Nanobody mutations against a GCN5 family acetyltransferase

The target is a GCN5 family acetyltransferase from Cyanophyceae.

Target sequence: MQLRQANIDDIDFILSQERRDEYATFITLWSRDEHNKNITNPDKRYFIIENESGQPSGYVILSGLQSLNRSIELTRIVVTKPGSGYGKRVLPILIKMIFDEYKAHRLWLDVFEHNQRARYVYQTCGFKEEGVLREAVKQGDNYSSLVIMSILESEYYTANT

Starting nanobody, numbered sequentially rather than by an antibody scheme: QVQLQESGGGLVQAGGSLRLSCTYSGQTSDIGVFGWFRQAPGKERETVATIWVGNGGTQYADAVKGRFTISRDNAKDTVYLEMNSLKPEDTAVYYCASLSDGRLLFGSANWGQGTQVTVSS

A model of the two together, with the target as the first chain:
Amino acid sequence: MQLRQANIDDIDFILSQERRDEYATFITLWSRDEHNKNITNPDKRYFIIENESGQPSGYVILSGLQSLNRSIELTRIVVTKPGSGYGKRVLPILIKMIFDEYKAHRLWLDVFEHNQRARYVYQTCGFKEEGVLREAVKQGDNYSSLVIMSILESEYYTANT
Amino acid sequence: QVQLQESGGGLVQAGGSLRLSCTYSGQTSDIGVFGWFRQAPGKERETVATIWVGNGGTQYADAVKGRFTISRDNAKDTVYLEMNSLKPEDTAVYYCASLSDGRLLFGSANWGQGTQVTVSS
């Protein structure tokens, strides 16, 4: 499995993954025009996840590539076969690329506070919980909190030296 | 895999009430949100009501606000749609669906087979 940088010809695949099961009815998704704008934005980077046969198996979006603080956000991961373990296998490859190739100081993500499984998975990949955005997301008539998790450059290279 | 089964549809006179049930089973620990959807003949499927597992929040389509109530009984692994003051315009096949609520990683939605609701004038 590998990551390749996406280009504008990949937008049809990306849209098909976001809308294959009517995701738009549950969540806010970016339009084609928004994806076209974001994929050309120098602060963002799109990647296609390819399986061992070279077939598209998902995509990744990073943000913050122009940050003077060298703080990169993992904005989105989508996999073609949820529950296949692809998400868990992609994270180590992505983390290595972000620190080794993009020279990040900090890689971060957010996750719902109530999502104990995702928090555990991210912890096994080296993410540490650093804070809570209280009631940051409206879901219907209620609000949910987000946990912020991150890996620092020193933590990554200590594990690899 | 998540499995969903709707029940409770039928024929009812305008102004009447029905309660739909959606029983879920299988790998349900990752479900973050349930929804009821409907599709009338010749129309696109539309959202009717949504309930989030993590915070209990609900959301309704404007056409059903005040008349329909979504709820979940975790002990019975069932999501309900209580439909009151039914109108002929509510006639449709009603579907239950589930999805994870991951911020980064989105799963595929799981759909039931649907149950027919017919409201006579």
């Amino acid at each position: 499995m590998q990551l390749r940088q996406a280009n504008i010809d990949d937008i049809d695949f990306i849209l098909s993954q976001e809308r294959r099961d009517e995701y738009a009815t549950f969540i806010t998704l970016w339009s084609r025009d928004e994806h076209n704008k974001n994929i050309t934005n120098p602060d963002k980077r799109y990647f296609i996840i390819e399986n061992e046969s070279g077939q598209p198996s998902g995509y990744v979006i990073l943000s913050g590539l122009q940050s003077l603080n060298r703080s990169i956000e993992l904005t989105r991961i989508v996999v073609t076969k949820p529950g296949s373990g692809y998400g868990k296998r992609v994270l180590p490859i992505l983390i290595k690329m972000i620190f080794d190739e993009y020279k990040a100081h900090r890689l971060w993500l957010d996750v719902f506070e109530h999502n104990q499984r995702a928090r555990y998975v991210y912890q096994t990949c080296g993410f540490k919980e650093e804070g809570v955005l209280r009631e940051a997301v409206k879901q219907g008539d209620n609000y949910s909190s987000l946990v912020i998790m991150s890996i620092l450059e020193s933590e990554y290279y200590t594990a690899n030296t | 895999q998540v499995q969903l089964q709707e029940s409770g549809g039928g024929l009812v006179q305008a102004g009447g009430s029905l309660r739909l049930s959606c029983t879920y089973s299988g790998q349900t620990s990752d479900i973050g949100v349930f929804g009821w959807f409907r599709q009338a003949p010749g129309k696109e499927r539309e959202t009717v009501a949504t309930i989030w597992v993590g915070n209990g929040g609900t959301q309704y389509a404007d056409a059903v606000k005040g008349r329909f109530t979504i709820s979940r009984d975790n002990a019975k692994d069932t999501v309900y749609l209580e439909m009151n003051s039914l109108k002929p315009e509510d006639t449709a096949v009603y579907y239950c669906a589930s999805l994870s609520d991951g911020r980064l990683l989105f799963g595929s939605a799981n759909w039931g087979q649907g149950t027919q609701v017919t409201v006579s004038s």

Every structure described here, and every gain or loss in binding, is a computational estimate rather than a measurement.

The first mutant combines V33A, W52F, L104F and L105F in the nanobody and is predicted to improve binding. In CDR3, F104 exchanges leucine's contact with target L74 for the helical residues R117, A118 and V121 while keeping Y122, and position 105 moves from target V79 to I77. In CDR2, F52 retains target Q139 and G140 and adds T25 and F26, while A33 in CDR1 still meets F26. A broad ring at 104 plausibly covers the helix better, although this mutant cannot apportion credit. All four mutations enter the baseline, the best design so far.

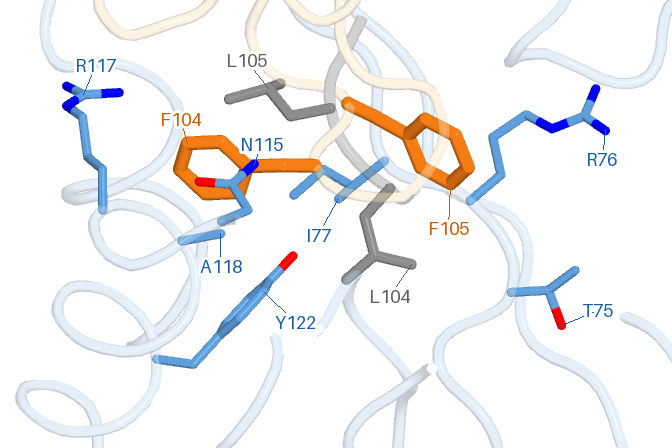
L104F and L105F near target I77, R117, A118 and Y122, with old side chains gray, new ones orange and target residues blue. Throughout, dashed lines are the polar contacts of just the one model drawn; some don't hold up in repeat predictions, and the text doesn't count them.

With T58I and D101N, predicted binding is sharply reduced. I58 keeps the backbone hydrogen bonds to target D141. N101, however, loses aspartate's hydrogen bond to target N115 and only grazes F112, and binder F104 slips off target R117 and A118. The contacts point to position 101, though the two mutations are not separated.

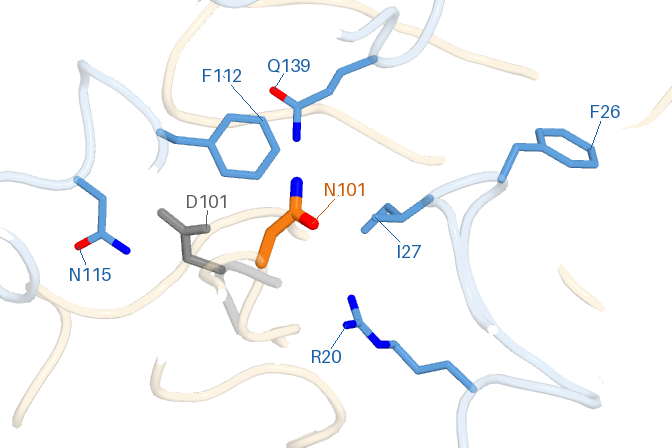
D101N beside target F112 and N115.

The N55F and L99W mutant ranks far worse than the baseline. N55 in CDR2 hydrogen bonds to target Q139, N142 and S144, and L99 in CDR3 rests against target F26. The mutant cannot be placed reliably on the target, so lost hydrogen bonds and crowding by tryptophan both remain possible causes.

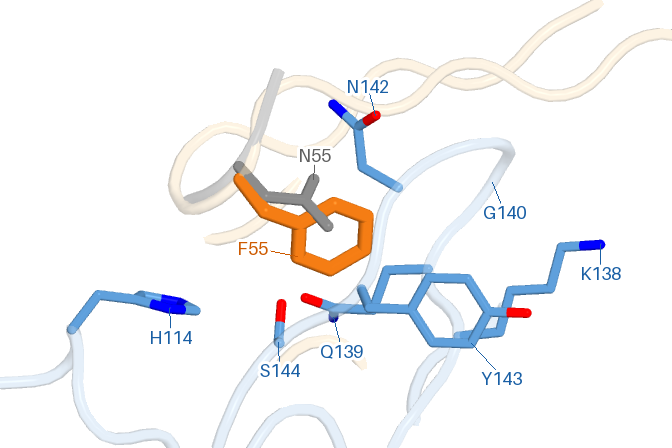
N55F overlaid on the earlier design's pose, near target Q139, N142 and S144.

D101L alone is predicted to be strongly deleterious. The baseline aspartate lies against target F112 and hydrogen bonds to N115, whereas the mutant has no dependable pose. Leucine cannot make that side-chain bond. Since asparagine also fared poorly in its double mutant, the carboxylate itself may matter.

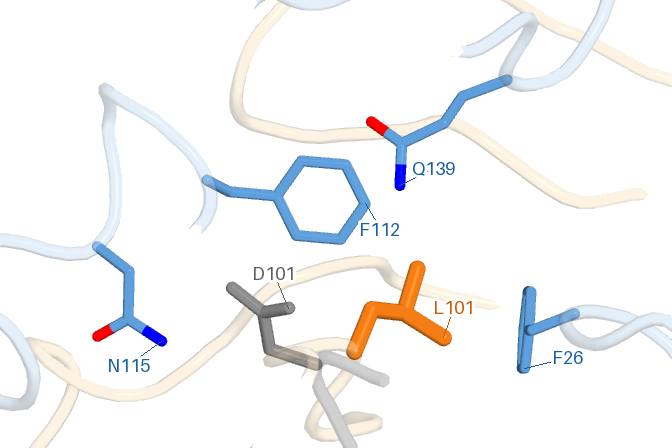
D101L with target F26, F112, N115 and Q139.

R103F, in CDR3, is expected to reduce affinity. Arginine forms a salt bridge with target D110 and lies along F112 and L146, while phenylalanine turns to L74 and I77. Binder F104 also shifts, leaving target R117 and A118 for I77, G87 and L91. The new hydrophobic contacts apparently do not repay the lost charge pair and the rearrangement.

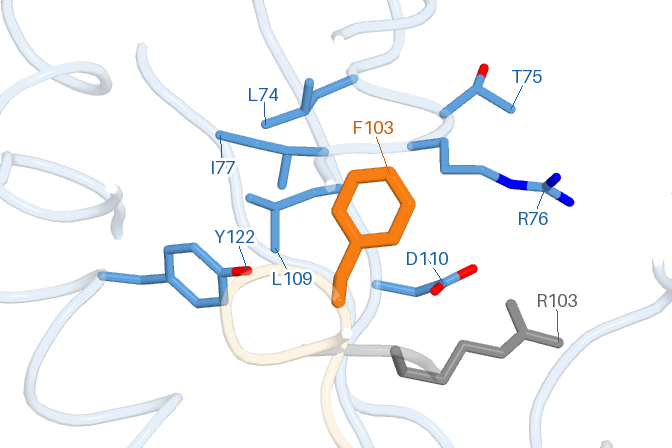
R103F among target L74, I77 and D110.

Together, G54R, F104P, F105Y and S108G greatly reduce predicted binding. In the baseline, G54 brushes target H114, F104 covers the R117 to Y122 helix, F105 meets I77 and S108 meets P82. No trustworthy complex emerges for the mutant. Proline removes a ring and restricts the CDR3 backbone, which may contribute, but any of the four could be responsible.

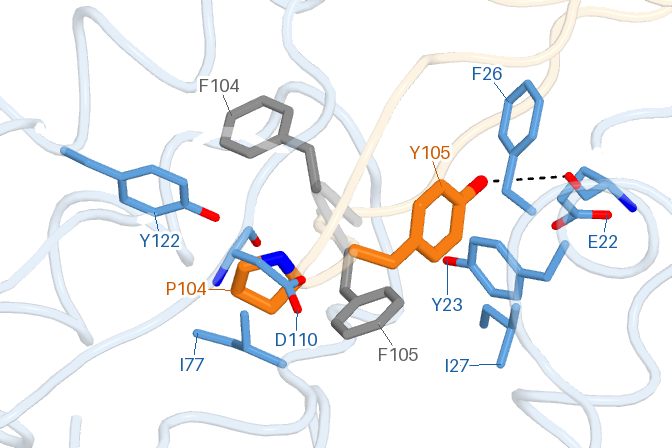
F105Y and F104P with target Y23, F26, I77 and Y122.

Restoring two starting residues, F52W and F105L, is predicted to impair binding severely. W52 touches the same target residues as F52, namely T25, F26, Q139 and G140. The visible change is at 105, where firm contact with target I77 gives way to glancing contacts with I77, V79 and G87.

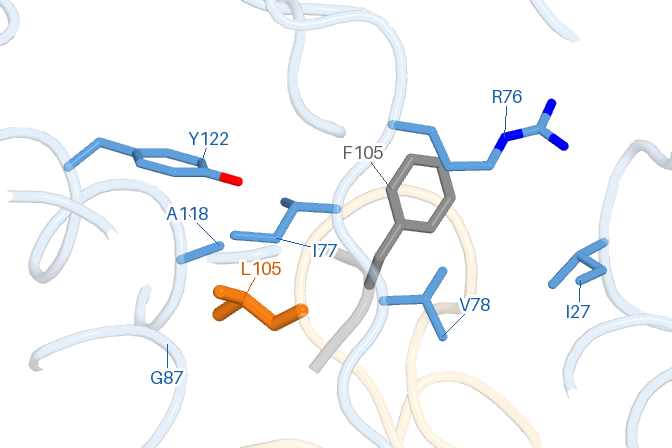
F105L near target I77, V78 and G87.

A mutant carrying D30V and F52S ranks much worse, and its placement is uncertain. Valine cannot reproduce the salt bridge from D30 in CDR1 to target R117, and serine lacks the ring that spans target F26 and Q139. Either loss could account for the result.

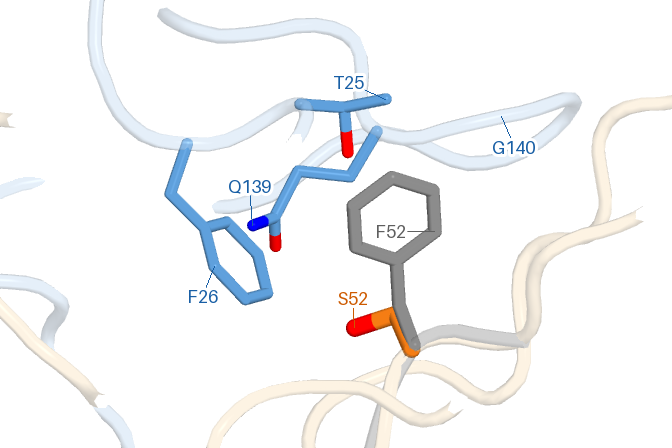
F52S overlaid on the earlier design's pose, beside target T25, F26, Q139 and G140.

F105L on its own is predicted to be deleterious. Leucine still contacts target I77 here, and binder D101 gains a contact with N115, so the contacts do not explain the drop. Phenylalanine may simply fill the site better. The larger loss when F52W accompanies this mutation suggests that phenylalanine is also preferred at 52.

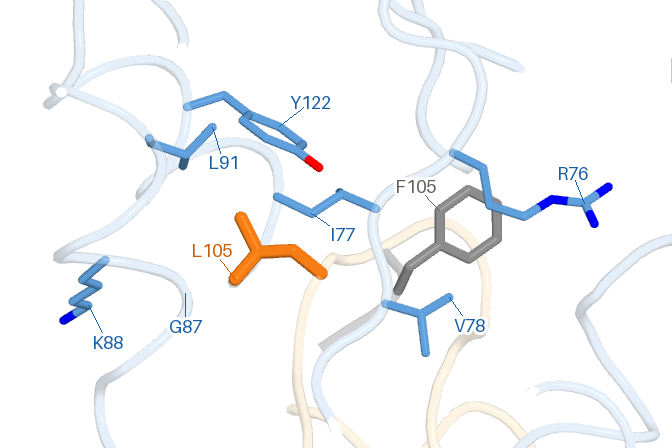
F105L with target I77, G87, L91 and Y122.

F106G is expected to enhance affinity. Phenylalanine at this CDR3 position leans on target V79, while glycine only skims R20, I77, V78 and P82. Its neighbors gain, however: binder R103 reaches target F26, and the G107 backbone hydrogen bonds to target R20. Removing the ring probably gives the loop room or flexibility to settle. G106 joins the baseline.

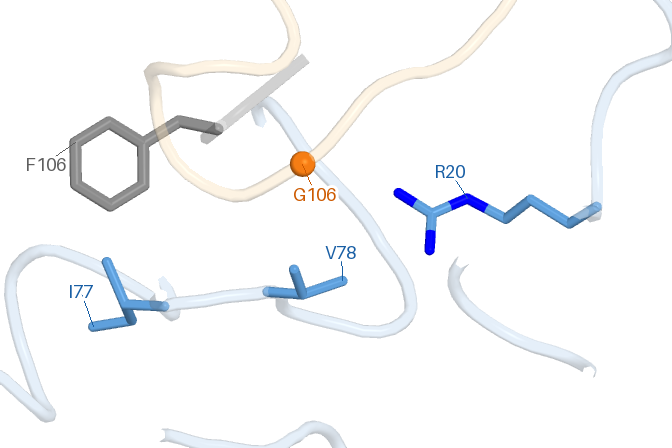
F106G near target R20, I77 and V78, with the earlier binder overlaid on the mutant's pose.

Predicted binding is reduced by the CDR2 pair F52Y and G54A. Y52 keeps the contacts with target F26, Q139 and G140, and A54 meets H114 more fully than glycine does. Elsewhere, binder Q59 leaves target G140, R103 leaves F26, and A109 loses its backbone hydrogen bond to D21. These scattered losses may outweigh the local gain.

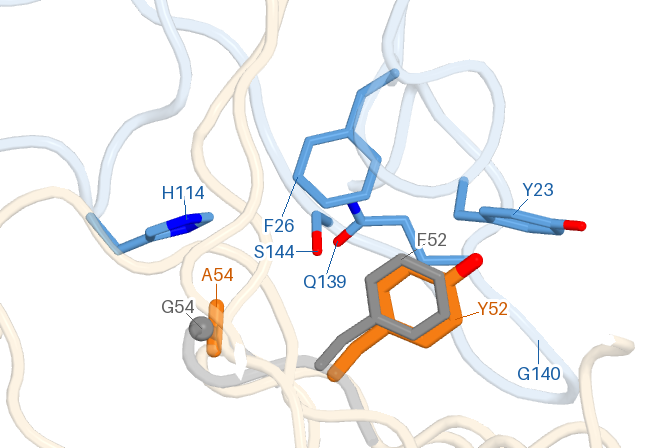
F52Y and G54A with target F26, H114, Q139 and G140.

The combination of D30I, G54L, F104Y and G106A ranks far worse. It removes the charge paired with target R117, adds a hydroxyl to the ring on the target helix, and enlarges the glycines near target H114 and R20. Without a credible model of the complex, these effects cannot be disentangled.

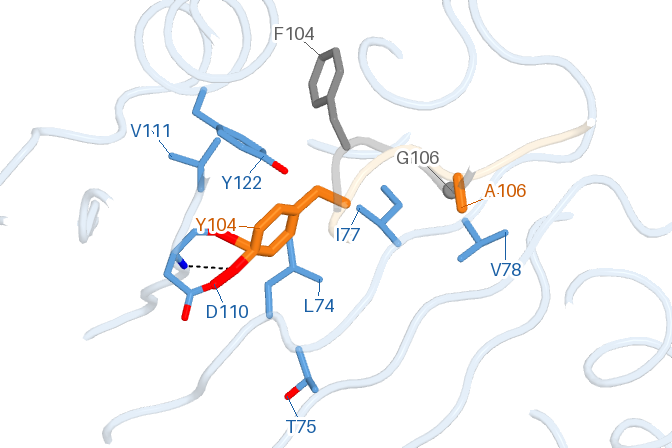
F104Y and G106A near target I77, V78, D110 and Y122.

G54P with N55F is predicted to be beneficial. Proline sits against target H114, which glycine hardly reaches. F55 keeps the backbone hydrogen bond to target N142 but gives up asparagine's bonds to Q139, Y143 and S144. In the binder framework, F37 moves from target Y23 to D21 and R45 forms a salt bridge with D21. Proline may steady CDR2, though neither mutation is tested alone. Asparagine's bonds appear dispensable here, which casts suspicion on L99W in the earlier N55F mutant. Both mutations are carried into the baseline.

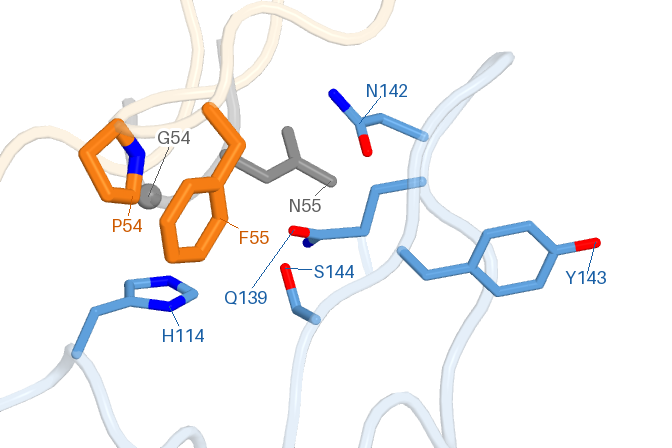
N55F and G54P beside target H114, N142, Y143 and S144.

F104Y and G107V are expected to reduce affinity substantially. Y104 holds on to target Y122 but loses R117, A118 and V121. V107 presses against target E22, Y23 and F26, whereas glycine makes only light contacts. The binder also loses the R45 salt bridge to target D21 and the G106 backbone bond to R20. The hydroxyl, the branched valine or both may push CDR3 out of position.

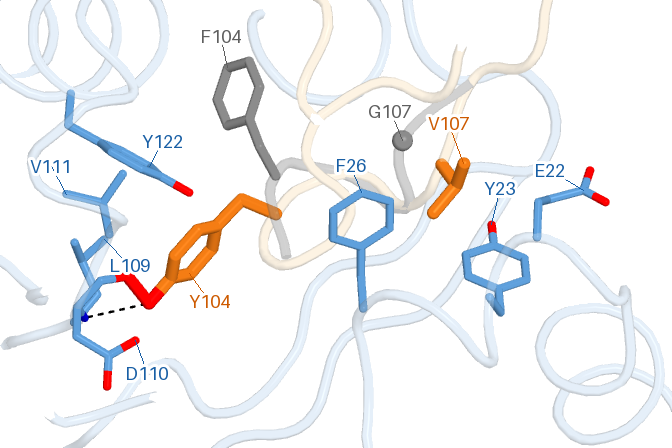
F104Y and G107V with target E22, Y23, F26 and Y122.

Introducing G32I, T50L, T58N and G102W is predicted to impair binding greatly. The larger side chains do find partners: I32 meets target I27 and F112, L50 meets F26, and W102 meets I27 and L29. But the nanobody shifts, position 58 loses its backbone hydrogen bonds to target D141, and the F37 and R45 contacts with target D21 disappear. The added bulk seems to displace the existing interface.

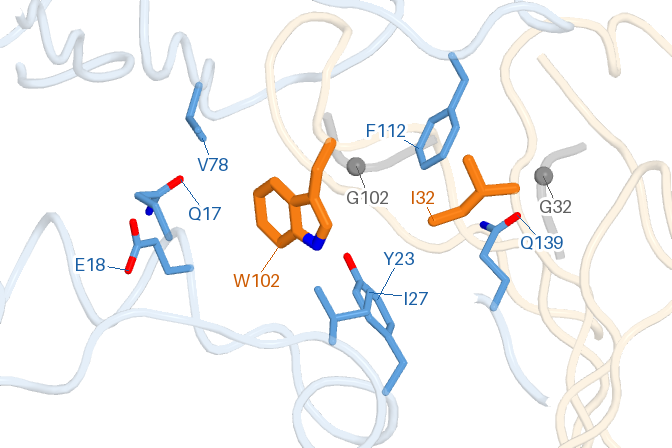
G102W and G32I among target Y23, I27 and F112.

For P54T with L99D, predicted binding is markedly reduced, and no reliable pose is found. In the baseline, P54 contacts target H114 and L99 nestles against target E22, T25 and F26. Aspartate would put a negative charge beside E22 and remove hydrophobic contact with F26, a plausible penalty, although losing proline may also count.

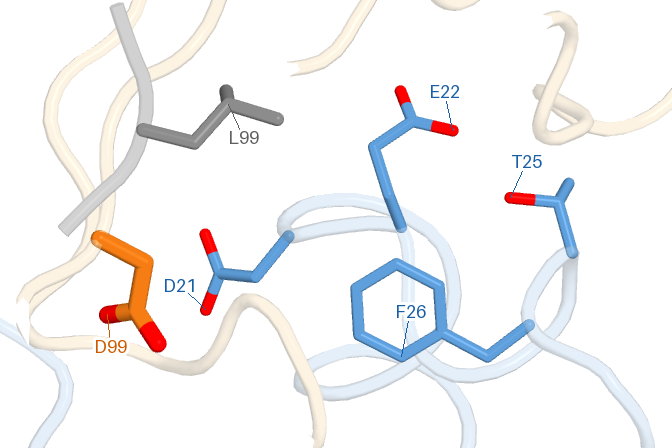
L99D beside target D21, E22, T25 and F26.

G106E ranks worse than the baseline. Glutamate hydrogen bonds to the backbone of target G83, but glycine's backbone bond to R20 is lost, as is the backbone pairing of binder F105 with target V79. Gains elsewhere, including a backbone bond from binder G102 to target E22, do not appear to compensate. Glycine outranks both phenylalanine and glutamate, suggesting that backbone placement matters more here than side-chain contact.

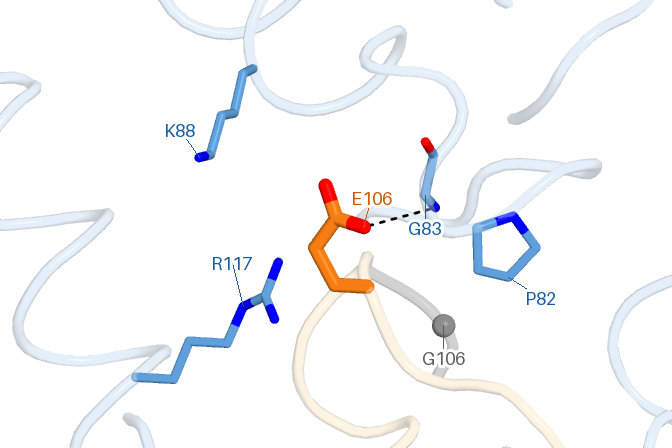
G106E near target P82, G83 and K88, with the earlier binder overlaid on the mutant's pose.

The best design carries V33A, W52F, G54P, N55F, L104F, L105F and F106G. It ranks far better than the starting nanobody, and its interface is predicted with confidence.

Final sequence: QVQLQESGGGLVQAGGSLRLSCTYSGQTSDIGAFGWFRQAPGKERETVATIFVPFGGTQYADAVKGRFTISRDNAKDTVYLEMNSLKPEDTAVYYCASLSDGRFFGGSANWGQGTQVTVSS

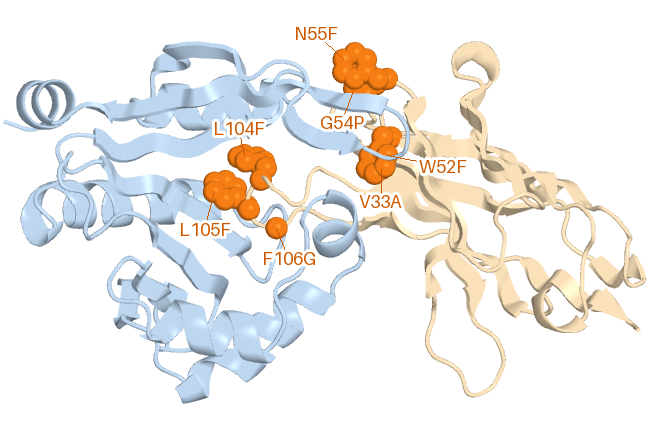
The final complex, with the target pale blue, the binder pale orange and side chains that differ from the start as orange spheres.

The predictions favor a binder whose CDR3 combines charged anchors with hydrophobic packing. Single mutations support aspartate at 101 against target F112 and N115, arginine at 103 paired with target D110, phenylalanine at 105 among target I77, G87, L91 and V121, and glycine at 106, whose backbone bonds to target R20. Combined mutations suggest, less directly, phenylalanine at 104 on the target's R117 to Y122 helix and leucine at 99 beside target F26.

Outside CDR3, the favored design places phenylalanine at 52 between target F26 and Q139, proline at 54 against H114, and the backbones of 55 and 58 along N142 and D141. Binder D30 and R45 add salt bridges to target R117 and D21, although none of these contributions is isolated. The predictions argue against removing the charges at 101 and 103 or shrinking 105 to leucine. More tentatively, they disfavor tyrosine at 52 or 104, a charged or much larger residue at 99, and added bulk at glycines 32, 102 and 107, where new contacts come with the loss of established hydrogen bonds and a salt bridge.